The target was a DUF3298 domain-containing protein from Xanthomonadaceae. Its binding site lay mainly on helices and an adjoining loop, and the binder was a nanobody of 121 residues.

Target sequence: MWLPGRGEMLTAERLVPSAEGWQVVARQVAEQLAASAQVRAIDGALSPQERKSLLDSALRMIDEGTGPDPANFAQFEPVPAPDGRIAALRFVFPPYQVGPYADGVQYAQVPAATLLPYVAGEYQALFVQ

Starting nanobody: QVQLVESGGGLVQAGGSLRLSCAASGFTFGDYRMYWYRQAPGKEREWVAAISSLFGFTRYADSVKGRFTISRDNAKNTVYLQMNSLKPEDTAVYYCNVEIQRGGGRSEFYWGQGTQVTVSA

In silico complex, binder last:
């Protein structure tokens, strides 16, 4: 994520330097993606057996792609509040990271209130308080 | 009241194996994800493996995938880390961890004391 006011590129590790912070982010992201996968599995003309197989595969890929390692969350963008501060981070998952190619690019959001206890002190002012 | 106690660390030659255990008490063990982390000298604590509560899905850091296996025994309130094909780079203090989520509040984190793993060349 680029910070024009500071003239720097902000990485996930610099933003959230704690193992505990990434554990919280990973859990919230995995829960959101799993809920989305369950909704998609209901949709369509698949047999019950085919639906179960696709859902099981998607849930496994979500778990494998969302371990609490900052490298799994390297692609993110700010969701701005009206005052220009960050209201949430939107994480971006390319195809195959957290689901099959047919599911495309996937997203999850983590709100500022959840992130702030784990954000490095020098970046906390960027977020809605 | 929540306690996590790691054991099974030690000195081993490269290519060897160790099995770590983490005995848990003071919470409903079967309801929570369990995690292994490690911290090498001069480095930050890094995630190693995780296991879910309900279906036992496992997750691994890329550096250990294919070599380490996390498992749990809910009857014994114990999580394990089987470490095979050990490398000197695996030398670290290994910690187990649980995150307990309270309704409306922040997560609570509990860590064991750690167990030392040393892998000689």
């Amino acid at each position: 994520m680029w910070l024009p006011g500071r003239g720097e590129m902000l990485t996930a590790e610099r933003l959230v330097p704690s193992a505990e912070g990434w554990q919280v982010v990973a859990r919230q992201v995995a829960e959101q993606l799993a809920a989305s996968a369950q909704v998609r599995a209901i949709d369509g003309a698949l047999s019950p057996q085919e639906r179960k197989s696709l859902l099981d595969s998607a849930l496994r890929m979500i778990d494998e792609g969302t371990g609490p390692d900052p490298a799994n969350f390297a692609q993110f963008e700010p969701v701005p509040a009206p005052d220009g501060r960050i209201a949430a981070l939107r994480f971006v998952f390319p195809p195959y990271q957290v689901g099959p190619y047919a599911d495309g690019v996937q997203y999850a959001q983590v709100p500022a209130a959840t992130l702030l206890p784990y954000v490095a002190g020098e970046y906390q002012a960027l977020f809605v308080q | 009241q929540v306690q996590l106690v790691e054991s099974g660390g030690g000195l081993v030659q490269a290519g060897g194996s160790l099995r770590l255990s983490c005995a848990a008490s003071g919470f409903t063990f079967g309801d929570y994800r369990m995690y292994w982390y490690r911290q090498a000298p001069g480095k930050e604590r890094e995630w190693v493996a995780a296991i879910s509560s309900l279906f036992g899905f496992t997750r691994y850091a890329d550096s250990v995938k294919g070599r380490f296996t996390i498992s749990r025994d809910n009857a014994k309130n114990t999580v394990y880390l089987q470490m095979n094909s050990l490398k000197p780079e695996d030398t670290a203090v290994y910690y187990c961890n649980v995150e307990i989520q309270r309704g409306g509040g922040r997560s609570e984190f509990y860590w064991g004391q750690g167990t030392q793993v040393t892998v000689s060349a």

All structures and binding effects described here were computed, and none was measured. Residues were numbered sequentially along each chain, not by an antibody scheme. Each step edited the best nanobody so far, the incumbent, and was compared with it. Edited residues always belonged to the binder, and their contact partners to the target.

## Step 1

F57R+E99R replaced Phe57 in CDR2, which rested against target Asp63, and Glu99 in CDR3, which formed a salt bridge with target Arg27. Judged against the incumbent, the variant's predicted hold was far looser, and no reliable pose emerged. Arg99 probably turned attraction to Arg27 into repulsion, although neither edit was tested alone.

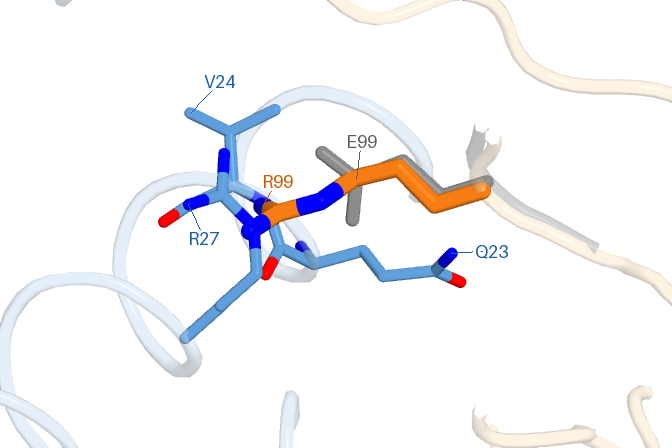
E99R near target Gln23, Val24 and Arg27, with the old side chain gray, the new one orange and target residues blue. The close-ups each come from a single predicted structure, whose polar contacts are dashed; the text goes by what most predictions agree on, which may be fewer bonds.

## Step 2

Y35T+R59M+F109Y altered CDR1 Tyr35, which touched Gln23 and Pro68; CDR2 Arg59, which touched Asp63; and CDR3 Phe109, which lay against Glu20, Gln23, Val24 and Tyr118. Bearing these edits, the binder was predicted to bind much less strongly and could not be placed with confidence. The added hydroxyl at 109 may have fitted poorly in that snug patch.

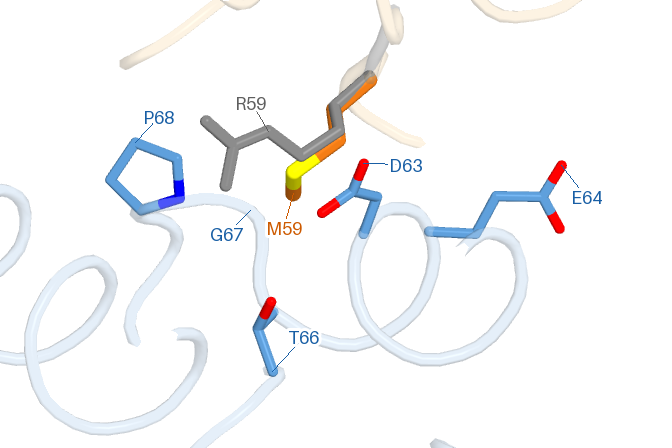
R59M near target Asp63, Glu64, Thr66, Gly67 and Pro68.

## Step 3

S107N+F109N changed CDR3 Ser107, which grazed Val24, Arg27 and Tyr118, along with the closely packed Phe109. Predicted affinity fell sharply, leaving no dependable pose. A small polar amide was probably a poor substitute for the ring covering Val24.

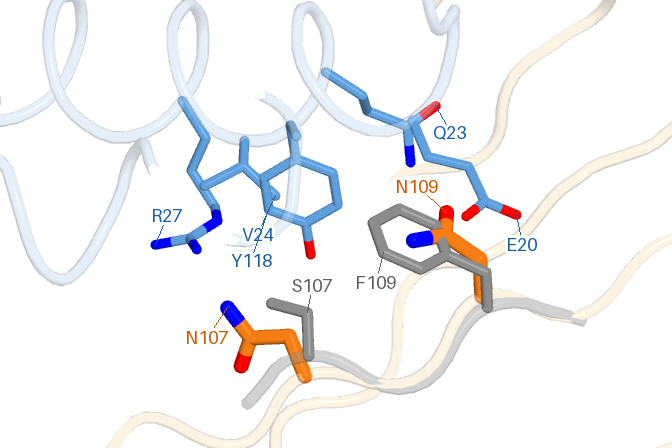
F109N and S107N near target Glu20, Gln23, Val24, Arg27 and Tyr118.

## Step 4

Y35L+F57L put leucines in place of the rings contacting Gln23 and Pro68 (Tyr35) and Asp63 (Phe57). The modelled hold was far looser than the incumbent's, and the pose was uncertain. Branched side chains may have fitted these surfaces badly, but no contacts were available to confirm this.

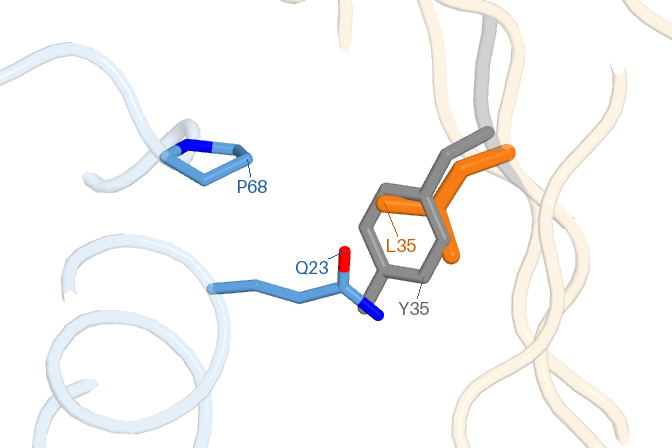
Y35L near target Gln23 and Pro68.

## Step 5

R59H+E99R removed the arginine beside target Asp63 and the glutamate paired with target Arg27. The binder was expected to bind much less strongly and had no credible placement. As in step 1, like charges facing each other at Arg27 offered a plausible explanation.

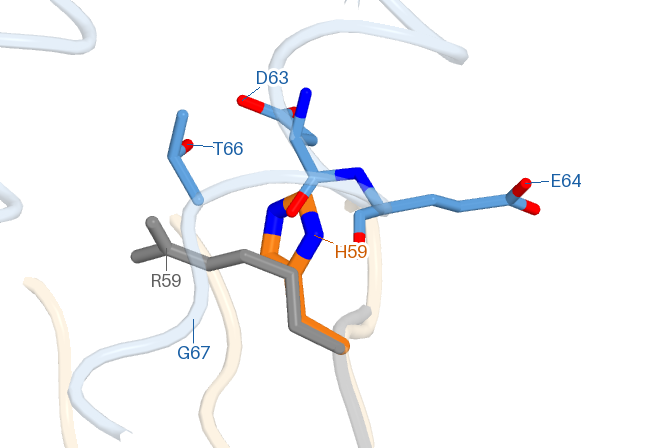
R59H near target Asp63, Glu64, Thr66 and Gly67.

## Step 6

R33F+F57R+S107T replaced CDR1 Arg33, salt-bridged to Glu31, together with Phe57 at Asp63 and the lightly engaged Ser107. Computed affinity fell steeply, and no pose was convincing. Phenylalanine could not form the salt bridge, which may have contributed.

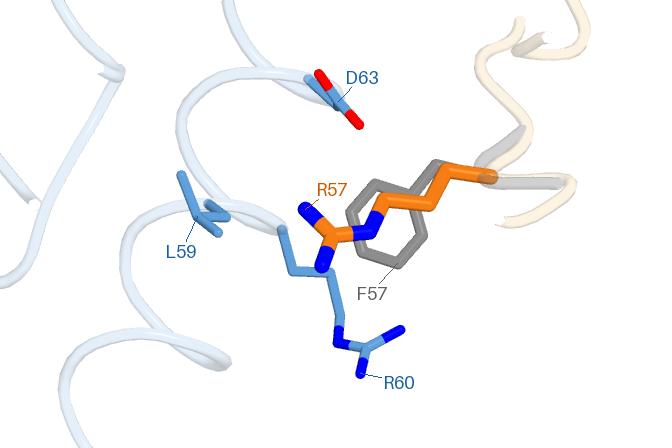
F57R near target Leu59, Arg60 and Asp63.

## Step 7

R33K+Y35A+R106K altered the binder's partners for Glu31 (Arg33), Gln23 and Pro68 (Tyr35), and Pro117 (CDR3 Arg106). The predicted hold was far looser, with no trustworthy pose. The lysines preserved charge, so arginine's reach and hydrogen bonding, or the Tyr35 ring, may have mattered. The starting design remained the incumbent.

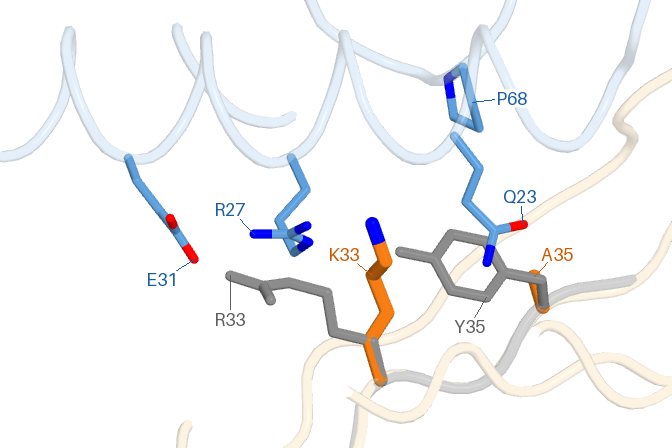
Y35A and R33K near target Gln23, Arg27, Glu31 and Pro68.

## Step 8

Y35G+F57M+R59Y removed the side chain touching Gln23 and Pro68 and exchanged Phe57 and Arg59, both in contact with Asp63. The binder was predicted to bind more strongly and became the incumbent.

Tyr59 hydrogen-bonded to the Asp63 backbone and lay against Asp63, Glu64, Gly67 and Pro68. Met57 touched Arg60, Asp63 and Glu64, while Gly35 made no lasting contact. Elsewhere, binder Arg33 gained a salt bridge with Asp63 and hydrogen bonds to Thr66, and framework Trp47 lost contact with Gly67. Better coverage of the target's helix end and loop probably explained the gain, which also showed that Tyr35 was dispensable in this setting.

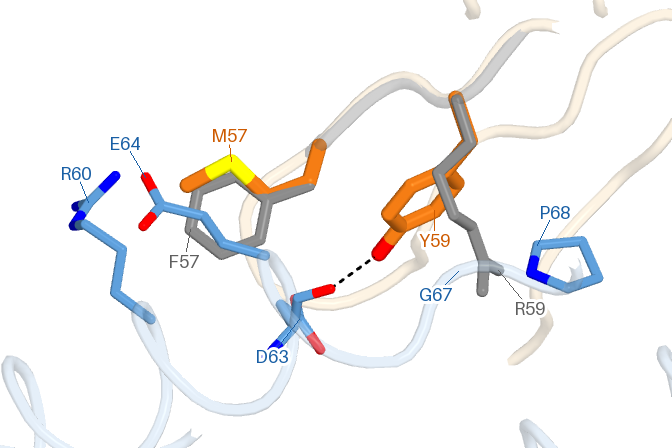
R59Y and F57M near target Arg60, Asp63, Glu64, Gly67 and Pro68.

## Step 9

G35Y+M57F restored the original rings, replacing the unengaged Gly35 and the Met57 that touched Arg60, Asp63 and Glu64. Predicted affinity rose, and this variant became the incumbent.

Tyr35 again met Gln23 and Pro68, plausibly filling the space left by glycine, and Phe57 kept the methionine's partners. Binder Tyr37 gained contact with Glu20, and binder Ser52 with Asp63. The two reversions shared the credit for this step, but they left R59Y as the only difference from the start, isolating its benefit.

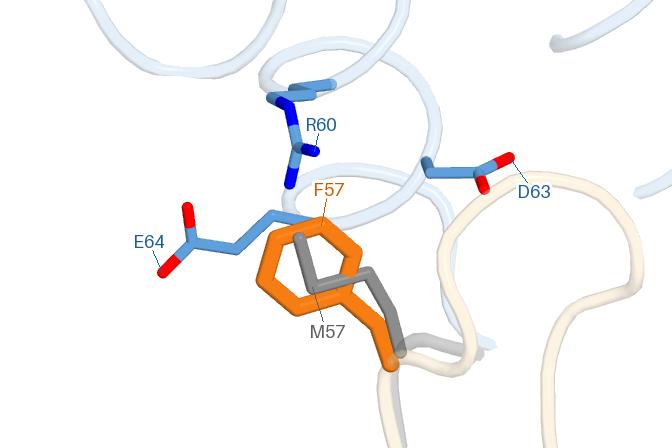
M57F near target Arg60, Asp63 and Glu64.

## Step 10

R33T+F55D replaced Arg33, now bonded to Asp63 and Thr66, and CDR2 Phe55, which lay on target Leu59 and Arg60 and hydrogen-bonded to Asp63 through its backbone. The modelled hold was far looser than the incumbent's, and the pose was unresolved. Threonine probably could not maintain the arginine's bonds, while Asp55 would have brought negative charge near a leucine and an aspartate.

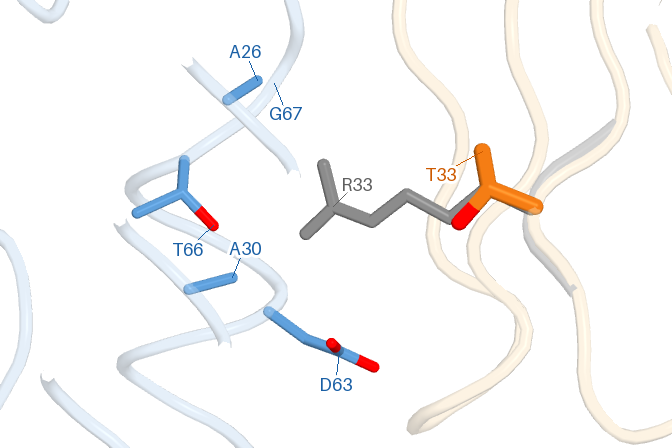
R33T near target Ala26, Ala30, Asp63, Thr66 and Gly67.

## Step 11

F55P+Y59G+F109S removed the rings lying on target Leu59 and Arg60 (Phe55), Asp63, Gly67 and Pro68 (Tyr59), and Glu20, Gln23 and Val24 (Phe109). The binder was predicted to bind much less strongly and found no reliable position. Lost packing across the site was the likely cause, and proline also lacked a backbone hydrogen to donate to Asp63.

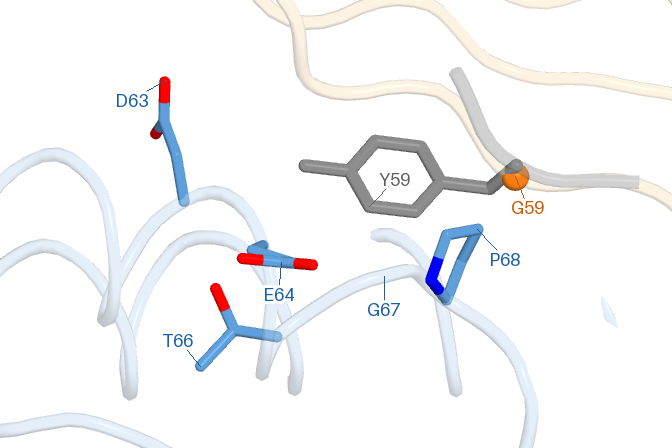
Y59G near target Asp63, Glu64, Thr66, Gly67 and Pro68.

## Step 12

F57H+Y59L+G105Q changed Phe57 (on Arg60, Asp63 and Glu64), Tyr59 (on Asp63 and the loop) and CDR3 Gly105, which brushed Thr114. Computed affinity fell, and the incumbent stood.

His57 hydrogen-bonded to Asp56, Asp63 and the Arg60 backbone, but binder Leu59 touched only Asp63, and Gln105 made no stable contact. Binder Arg33 lost its bonds to Thr66. The weakened loop contacts apparently outweighed the histidine's bonds and smaller gains by the framework tryptophans.

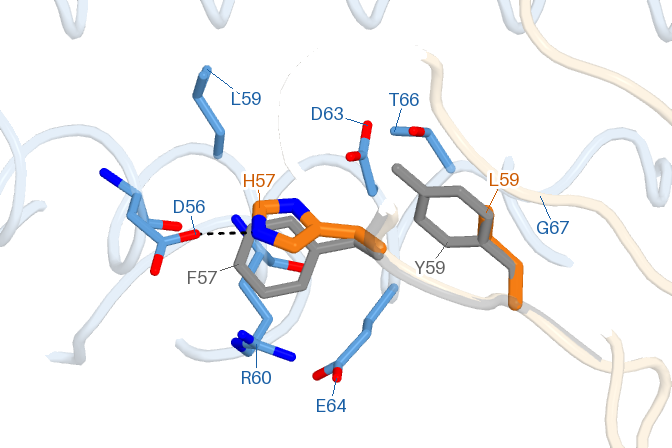
F57H and Y59L near target Asp56, Leu59, Arg60, Asp63, Glu64, Thr66 and Gly67.

## Step 13

F57L+F109D replaced the rings on the Arg60–Glu64 and Glu20–Val24 patches, respectively. The predicted hold was far looser, and the binder adopted a different pose. Leu57 now touched Arg27 and Ala30, while Asp109 formed a salt bridge with Lys52 close to the like-charged Asp56. A carboxylate probably suited the original patch, with its Glu20 and Val24, poorly.

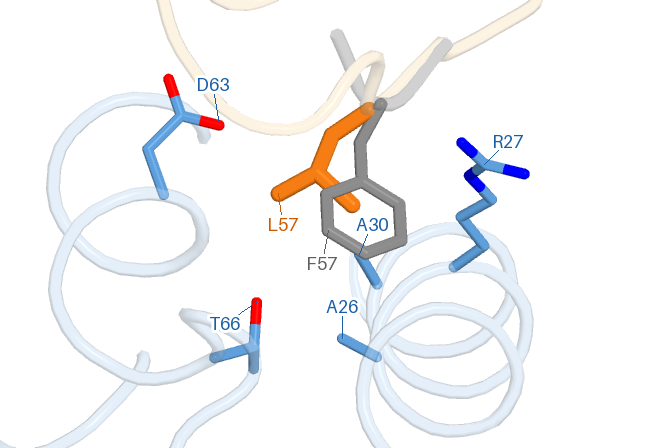
F57L near target Ala26, Arg27, Ala30, Asp63 and Thr66.

## Step 14

S52N+F109P altered CDR2 Ser52, hydrogen-bonded to Asp63, and Phe109, seated on Glu20, Gln23 and Val24. The binder was expected to bind much less strongly, and its pose changed. Asn52 still bonded to Asp63, whereas Pro109 only grazed Lys52, making loss of the ring the likelier cause.

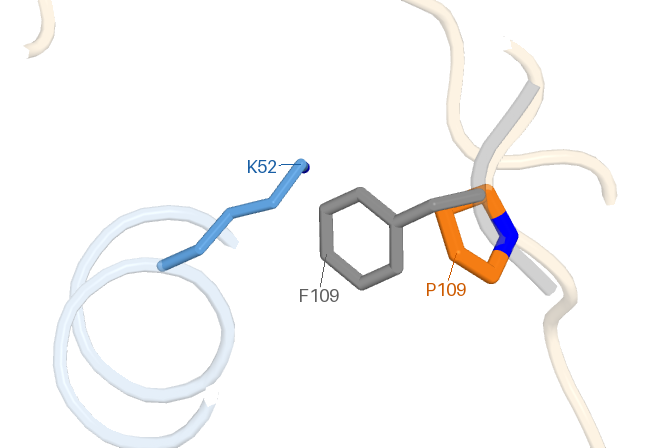
F109P near target Lys52.

## Step 15

F57I+Y59R+F109Y exchanged the neighbouring rings at Asp63, including Tyr59 with its loop contacts, and added a hydroxyl to Phe109 at Val24. Predicted affinity fell sharply, and no pose was dependable. Returning to Arg59 presumably surrendered the tyrosine's benefit, although the other edits may have added to the loss.

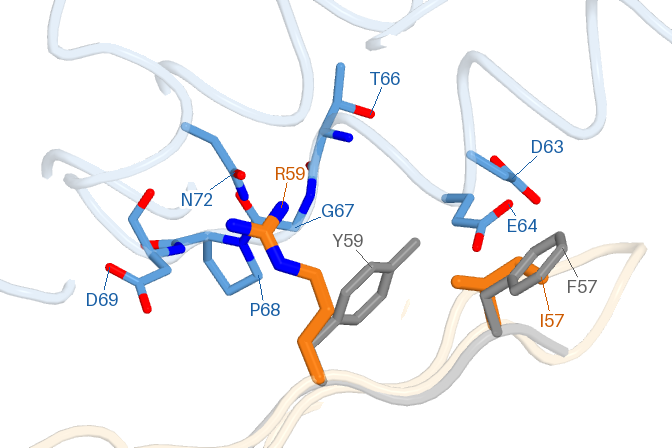
Y59R and F57I near target Asp63, Glu64, Gly67, Pro68 and Asp69.

## Step 16

F57K+F109Y replaced Phe57, on Arg60, Asp63 and Glu64, and Phe109, on Glu20, Gln23 and Val24. The modelled hold was far looser than the incumbent's, and the pose shifted. Lys57 made only glancing contact with Glu64, while Tyr109 moved to Arg27 and hydrogen-bonded to Glu31. These polar replacements apparently could not preserve the original packing.

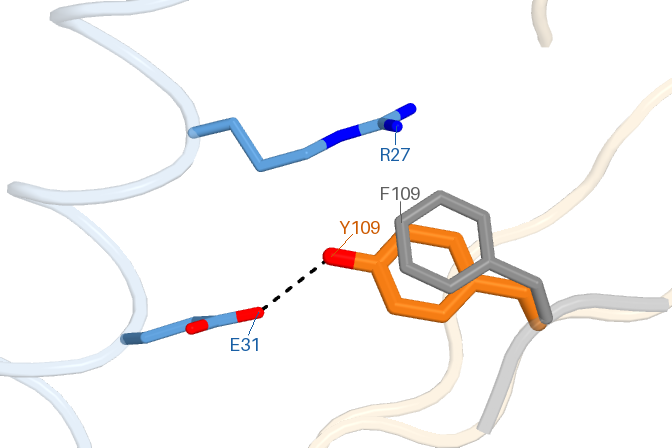
F109Y near target Arg27 and Glu31.

## Design lessons

The best design came from step 9 and differed from the start only by R59Y. It had a confidently modelled interface and was predicted to bind far more strongly than the starting nanobody.

Final nanobody: QVQLVESGGGLVQAGGSLRLSCAASGFTFGDYRMYWYRQAPGKEREWVAAISSLFGFTYYADSVKGRFTISRDNAKNTVYLQMNSLKPEDTAVYYCNVEIQRGGGRSEFYWGQGTQVTVSA

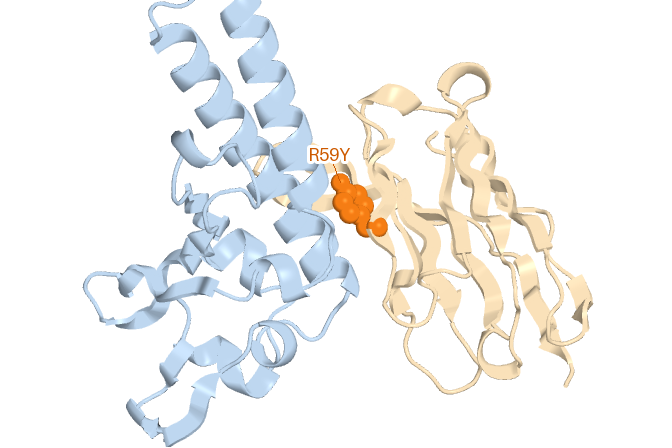
The final complex, with the target pale blue, the binder pale orange and the side chain changed by R59Y shown as orange spheres.

The predictions favored aromatic coverage of two target regions, supported by specific polar bonds. Around target Asp63 and the following loop, the clearest preference was for binder Tyr59, whose ring and hydroxyl combined packing with a bond to the target backbone. It worked alongside binder Phe55, Phe57 and Ser52, and Arg33, which engaged Asp63 and Thr66. Binder Tyr35 spanned Pro68 and Gln23, although glycine there and methionine at 57 were tolerated alongside Tyr59.

Along target Glu20 to Arg27, the predictions favored binder Phe109 over Val24, Tyr37 and Asn97 hydrogen-bonded to Gln23, and acidic Glu99 opposite Arg27. They argued against a positive charge at 99 or 57, against losing Arg33 or Phe55, and against replacing Phe109, even with tyrosine. Because those edits always came with others, these cautions were less certain than the preference for Tyr59.